# Design review: an antibody Fv against a DUF2283 protein

The antibody covers a sheet of strands and the neighbouring loops on a DUF2283 domain-containing protein from Actinomycetes. This surface mixes hydrophobic side chains with glutamines and acidic residues. All structures and effects on binding described here are computed, not measured, and may be mistaken.

Target sequence: MRLTYDREADAAYLMVVDNIGPGEAVRQVQVPDDESAVGQFILDFDANGKLLGMEVLFASDALPASAIADAEPR

Starting antibody: VH: EVKLLESGPGLVQPSQTLSLTCTVSGFSLSSYAVSWVRQPPGKGLEWIAAIYLKDRARYNSALKSRLSINRDTSKSQVFLKMNSLQTEDTAIYFCTRLDVPYVPDYWGPGTMVTVSS VL: DIQMTQSPPSLSASLGDKVTITCQASQDIFASLAWYQQKPGKAPRQLIRYASQLELGTPSRFSGSGSGRDFSFSISNVASEDIASYYCLQYRGLYTFGAGTKLEIK

Antibody residues are marked heavy or light and numbered sequentially along each chain. Unmarked residues belong to the target. The starting antibody is the first lead.

## 1. Heavy L53H and R56V, light F30Y and Y50S

The variant combining heavy L53H, heavy R56V, light F30Y and light Y50S ranks far worse than the start. It has no reliable modelled placement, so its contacts are unknown. In the lead, heavy R56 hydrogen-bonds to the V38 backbone, while light Y50 lies along A25 to Q28 and bonds to D44. Shortening both may remove support, but no single replacement can be blamed.

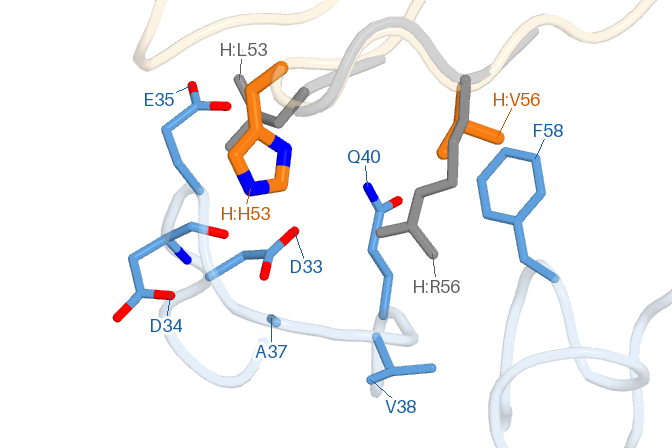
Heavy R56V and L53H, overlaid on the earlier pose near D33, V38 and F58, with old side chains gray, new ones orange and target residues blue. Each close-up shows one of several predicted models, with close polar atoms joined by dashes; the description keeps to bonds found in a majority of the models.

## 2. Light S32N

Light S32N leaves the ranking about unchanged. Asparagine hydrogen-bonds to Q28 from CDR-L1 just as serine does, suggesting that these small polar residues do similar work. The replacement is not kept.

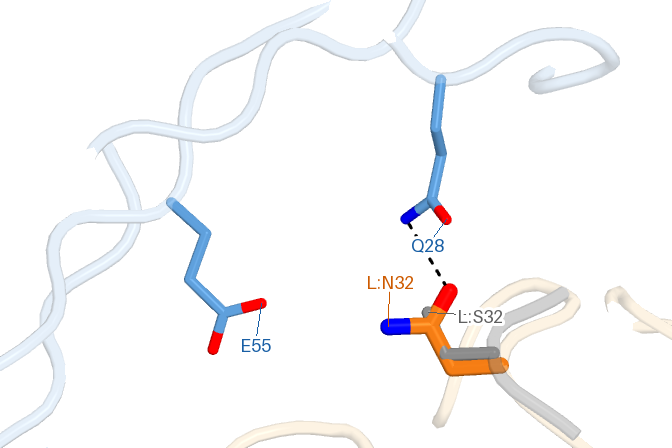
Light S32N beside target Q28 and E55.

## 3. Heavy S31D

With heavy S31D, the variant ranks about level with the current lead and is set aside. Neither residue at this CDR-H1 position makes lasting contact with the target, which probably explains why the added charge matters little.

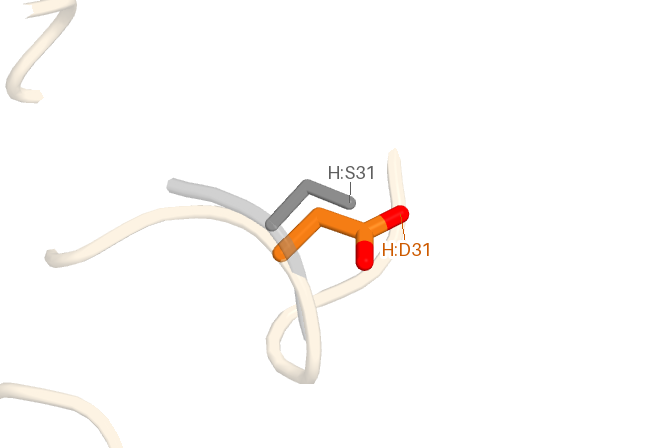
Heavy S31D, with no target residue near enough to draw.

## 4. Heavy K54N and R58M, light F30W and A31P

Together, heavy K54N, heavy R58M, light F30W and light A31P rank far worse. The complex is too uncertain to show why. In the lead, heavy K54 bonds to the backbone of S36 and A37, and heavy R58 to that of A9. Asparagine has less reach and the methionine side chain cannot donate such a bond, so these links may be lost.

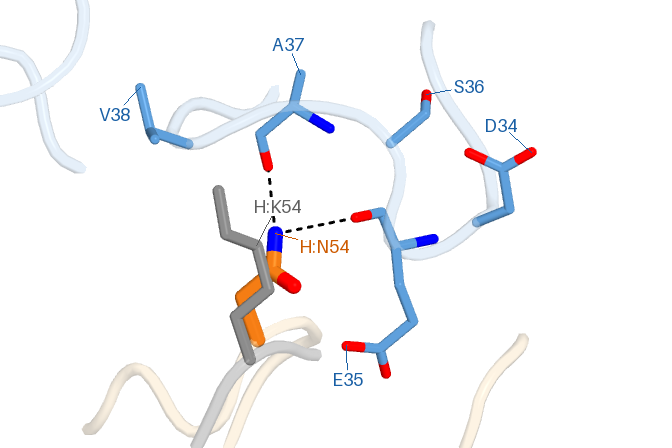
Heavy K54N beside the target stretch from D34 to V38.

## 5. Light F30H, Y50L, Y91F and L94I

Light F30H, Y50L, Y91F and L94I give a variant that ranks worse. Light H30 only grazes Y13 and I20, where phenylalanine sits snugly. Light L50 keeps Q28 but gives up tyrosine's contact with A25 to R27 and its bond to D44. Contacts at the other two positions change little, so thinner aromatic packing is a plausible cause.

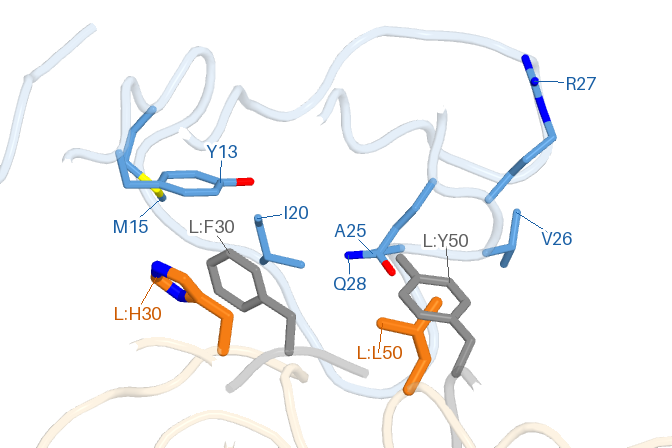
Light Y50L and F30H near target Y13, I20 and A25 to Q28.

## 6. Heavy Y52K, R56Y and V100L, light Y50D

The ranking is far worse with heavy Y52K, heavy R56Y, heavy V100L and light Y50D. No dependable arrangement emerges, leaving the cause open. Heavy Y52K removes a ring that rests against Q40 and F58, and light Y50D puts an acid where tyrosine bonds to the acidic D44. Either could be costly.

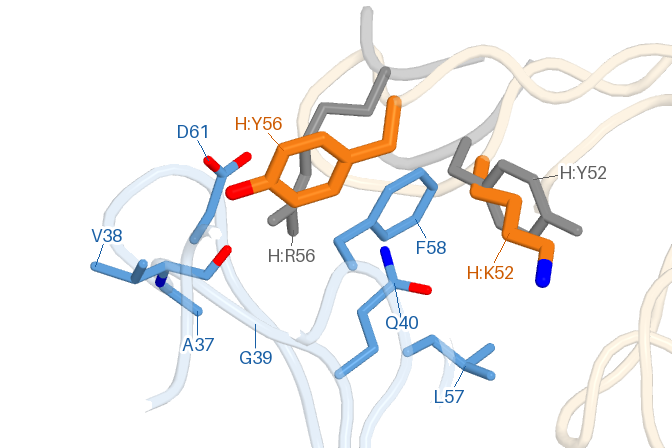
Heavy R56Y and Y52K, overlaid on the earlier pose near target V38, Q40, F58 and D61.

## 7. Heavy L53Y

Heavy L53Y ranks about the same as the current lead. Leucine touches only D33, whereas tyrosine extends from CDR-H2 along D33, D34 and E35. Losses elsewhere, including the bond from light Y50 to D44, may offset this wider coverage. The starting antibody remains the lead.

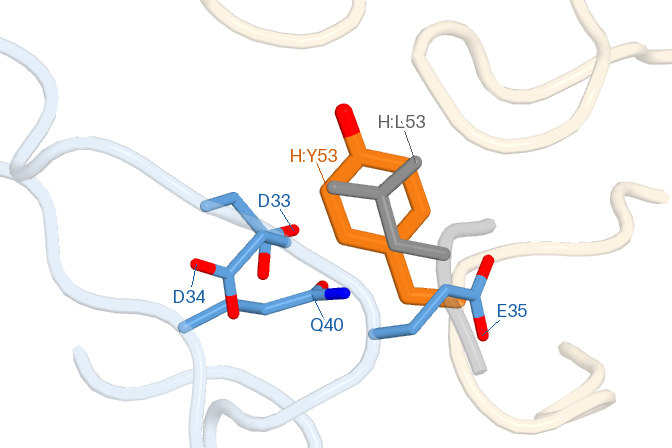
Heavy L53Y beside target D33, D34, E35 and Q40.

## 8. Heavy L53Y, R56K and V100D, light S32R

Combining heavy L53Y, heavy R56K, heavy V100D and light S32R makes the design rank better. All four pass into the new lead.

Where serine only bonds to Q28, light R32 lies against Q28 and I42 and forms salt bridges with D44 and E55. Heavy K56 retains arginine's contacts with V38 and F58 and adds a salt bridge to D61. Heavy D100 preserves valine's packing against Q30 and adds a bond to its backbone, while heavy Y53 bonds to the E35 backbone. Matching the target's acids with positive charges is a likely contributor, although this variant cannot divide the credit.

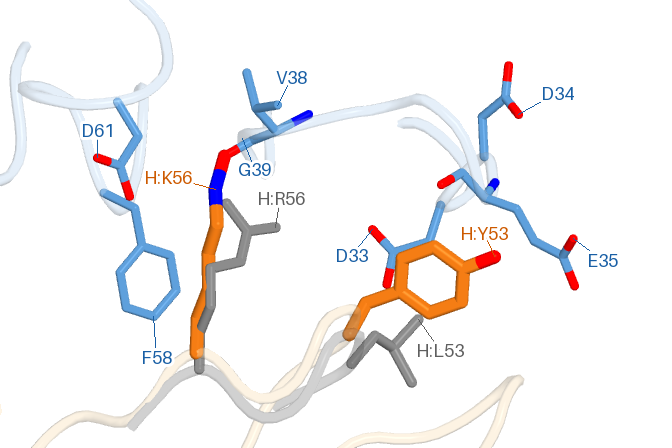
Heavy R56K and L53Y near target D33 to E35, V38, F58 and D61.

## 9. Light R92V

Against the new lead, light R92V ranks far worse. Arginine in CDR-L3 forms a salt bridge with E55, which the short, neutral valine merely brushes. That pairing appears to outweigh any repulsion between light R92 and the target's nearby R74.

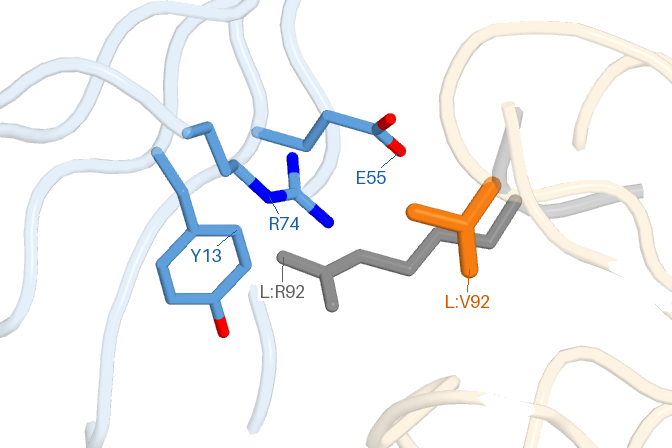
Light R92V beside target Y13, E55 and R74.

## 10. Heavy A33V and Y102F, light F30H and R32K

The ranking hardly moves with heavy A33V, heavy Y102F, light F30H and light R32K, and none is kept. Heavy F102 retains the ring's packing and the backbone bond to Q30 but loses the bond to D33. Light H30 keeps only Y13, light K32 keeps only the D44 salt bridge, and heavy V33, like alanine, makes no stable contact. A new salt bridge from heavy K54 to D33 may compensate.

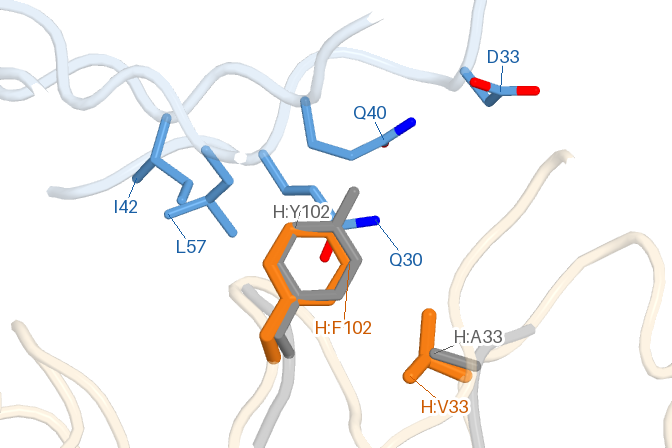
Heavy Y102F and A33V with target Q30, D33, Q40, I42 and L57.

## 11. Heavy Y53Q, D99P and Y102K, light Y50L

A variant carrying heavy Y53Q, heavy D99P, heavy Y102K and light Y50L ranks worse. Heavy Q53 largely lets go of the D33 to E35 loop, and heavy K102 loses tyrosine's fit against Q30, Q40, I42 and L57. Heavy D100 also loses its bond to Q30, perhaps because the adjacent proline reshapes CDR-H3. Light L50 still meets Q28, so the heavy chain losses seem the likelier cause.

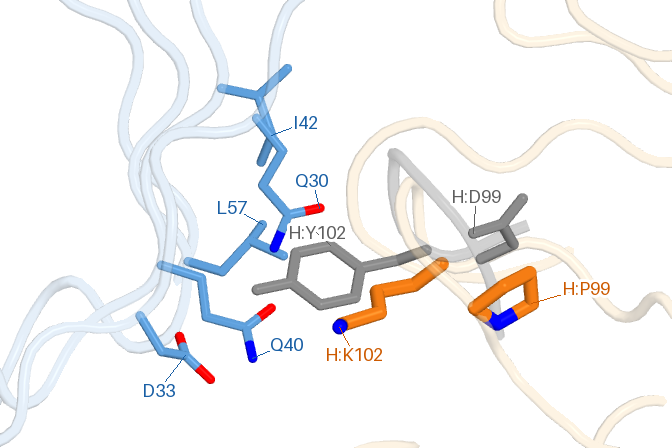
Heavy Y102K and D99P with target Q30, D33, Q40, I42 and L57.

## 12. Light R32H

On its own, light R32H ranks far worse. Histidine hydrogen-bonds to Q28 and D44, but lacks arginine's salt bridges to D44 and E55 and its contact with I42. Since histidine is shorter and mostly neutral, this suggests a preference for a long, positive side chain, consistent with lysine being tolerated in variant 10.

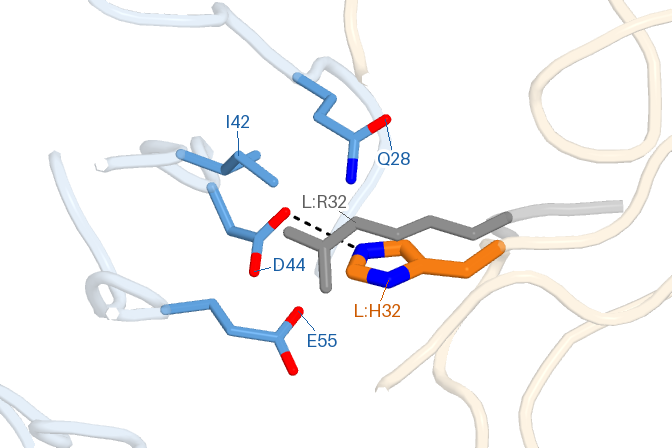
Light R32H among target Q28, I42, D44 and E55.

## 13. Heavy R58Q

With heavy R58Q, the variant ranks better and becomes the current lead. Both arginine and glutamine rest against F58 from CDR-H2, and elsewhere light R32 loses its salt bridge to E55. The gain belongs to this single replacement, but the contacts do not explain it.

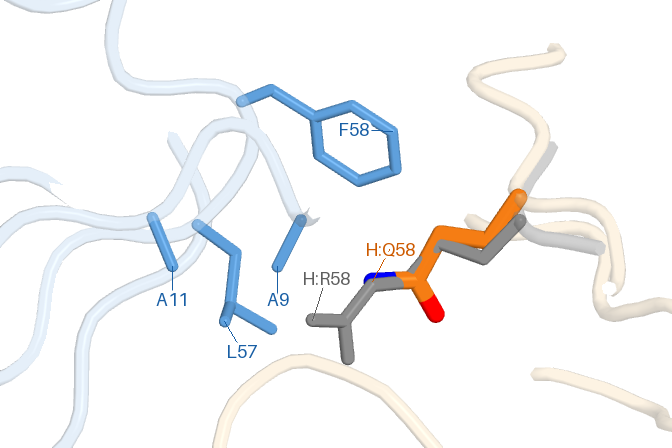
Heavy R58Q near target A9, A11, L57 and F58.

## 14. Heavy Y52V, Y53F and Y102N, light R92K

Heavy Y52V, heavy Y53F, heavy Y102N and light R92K together rank far worse. Heavy V52 keeps F58 but loses L57, and heavy F53 shifts toward A37 to Q40 and F58, dropping the E35 backbone bond. Heavy N102 trades broad ring packing for a bond to Q40. Light K92 still pairs with E55, so suspicion falls mainly on the lost tyrosines.

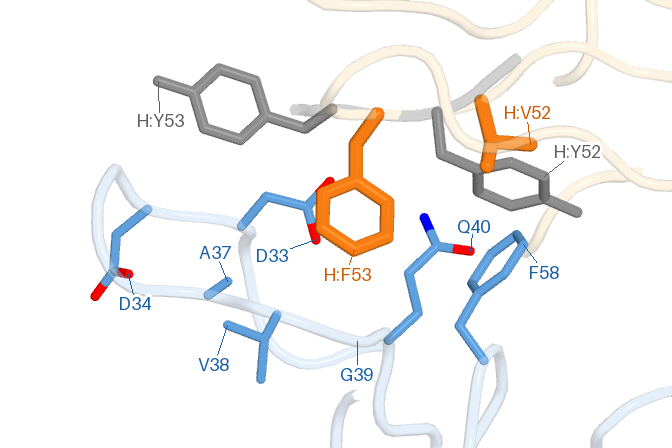
Heavy Y53F and Y52V near target D33, A37 to Q40 and F58.

## 15. Heavy Y102S

The single replacement heavy Y102S ranks worse. Tyrosine spans Q30, D33, Q40, I42 and L57, bonding to D33 and, through its own backbone, to Q30. Serine only skims Q30, apparently too small to cover this partly hydrophobic patch.

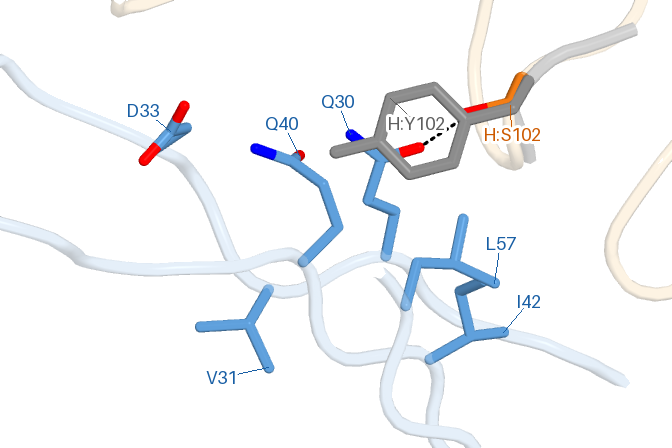
Heavy Y102S facing target Q30, D33, Q40, I42 and L57.

## 16. Heavy Y102F

Made alone, heavy Y102F ranks worse than the current lead. The ring still covers Q30, Q40, I42 and L57, but the D33 contact and the backbone bond to Q30 disappear. The hydroxyl may help seat the loop. In variant 10, the same replacement comes with other changes and keeps that backbone bond, so its cost may depend on context.

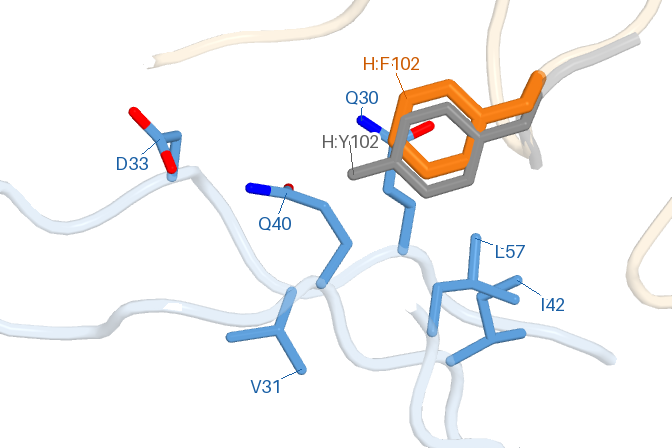
Heavy Y102F facing target Q30, D33, Q40, I42 and L57.

## The resulting design

Variant 13 is the best overall and ranks far better than the start, with a moderately confident predicted interface. It carries heavy L53Y, R56K, R58Q and V100D, plus light S32R.

Final sequence: VH: EVKLLESGPGLVQPSQTLSLTCTVSGFSLSSYAVSWVRQPPGKGLEWIAAIYYKDKAQYNSALKSRLSINRDTSKSQVFLKMNSLQTEDTAIYFCTRLDDPYVPDYWGPGTMVTVSS VL: DIQMTQSPPSLSASLGDKVTITCQASQDIFARLAWYQQKPGKAPRQLIRYASQLELGTPSRFSGSGSGRDFSFSISNVASEDIASYYCLQYRGLYTFGAGTKLEIK

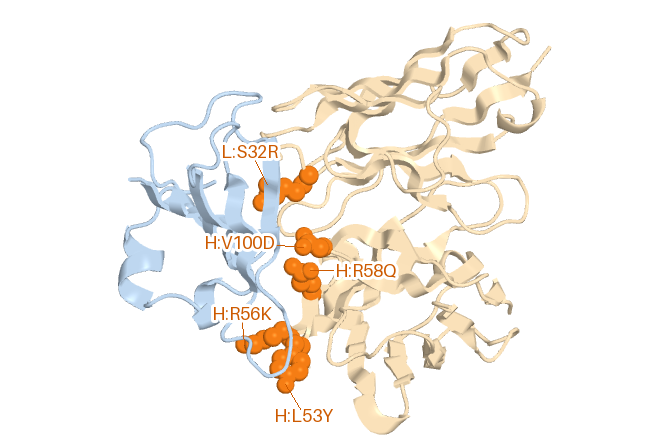
The final complex, with the target pale blue, the antibody pale orange and side chains that differ from the start as orange spheres.

## What this target wants

The predictions favor long, positive side chains facing the acids in the sheet, with light R32 at D44 and light R92 at E55. They also favor tyrosine at heavy 102, its ring over Q30, Q40, I42 and L57 and its hydroxyl toward D33. Beside F58, glutamine is preferred to arginine at heavy 58.

Support for the other positions comes from combined replacements and is less direct. The favored design has heavy K56 paired with D61, heavy D100 at the Q30 backbone and heavy Y53 along the acidic loop, although that tyrosine brings no gain alone. It retains aromatic rings at heavy 52 against L57 and F58, light 30 against Y13 and I20, and light 50 against V26 and Q28.

The predictions argue against removing the positive charge at light 32 or 92, shrinking heavy Y102 or dropping its hydroxyl, and exchanging several interface rings for small or charged residues at once.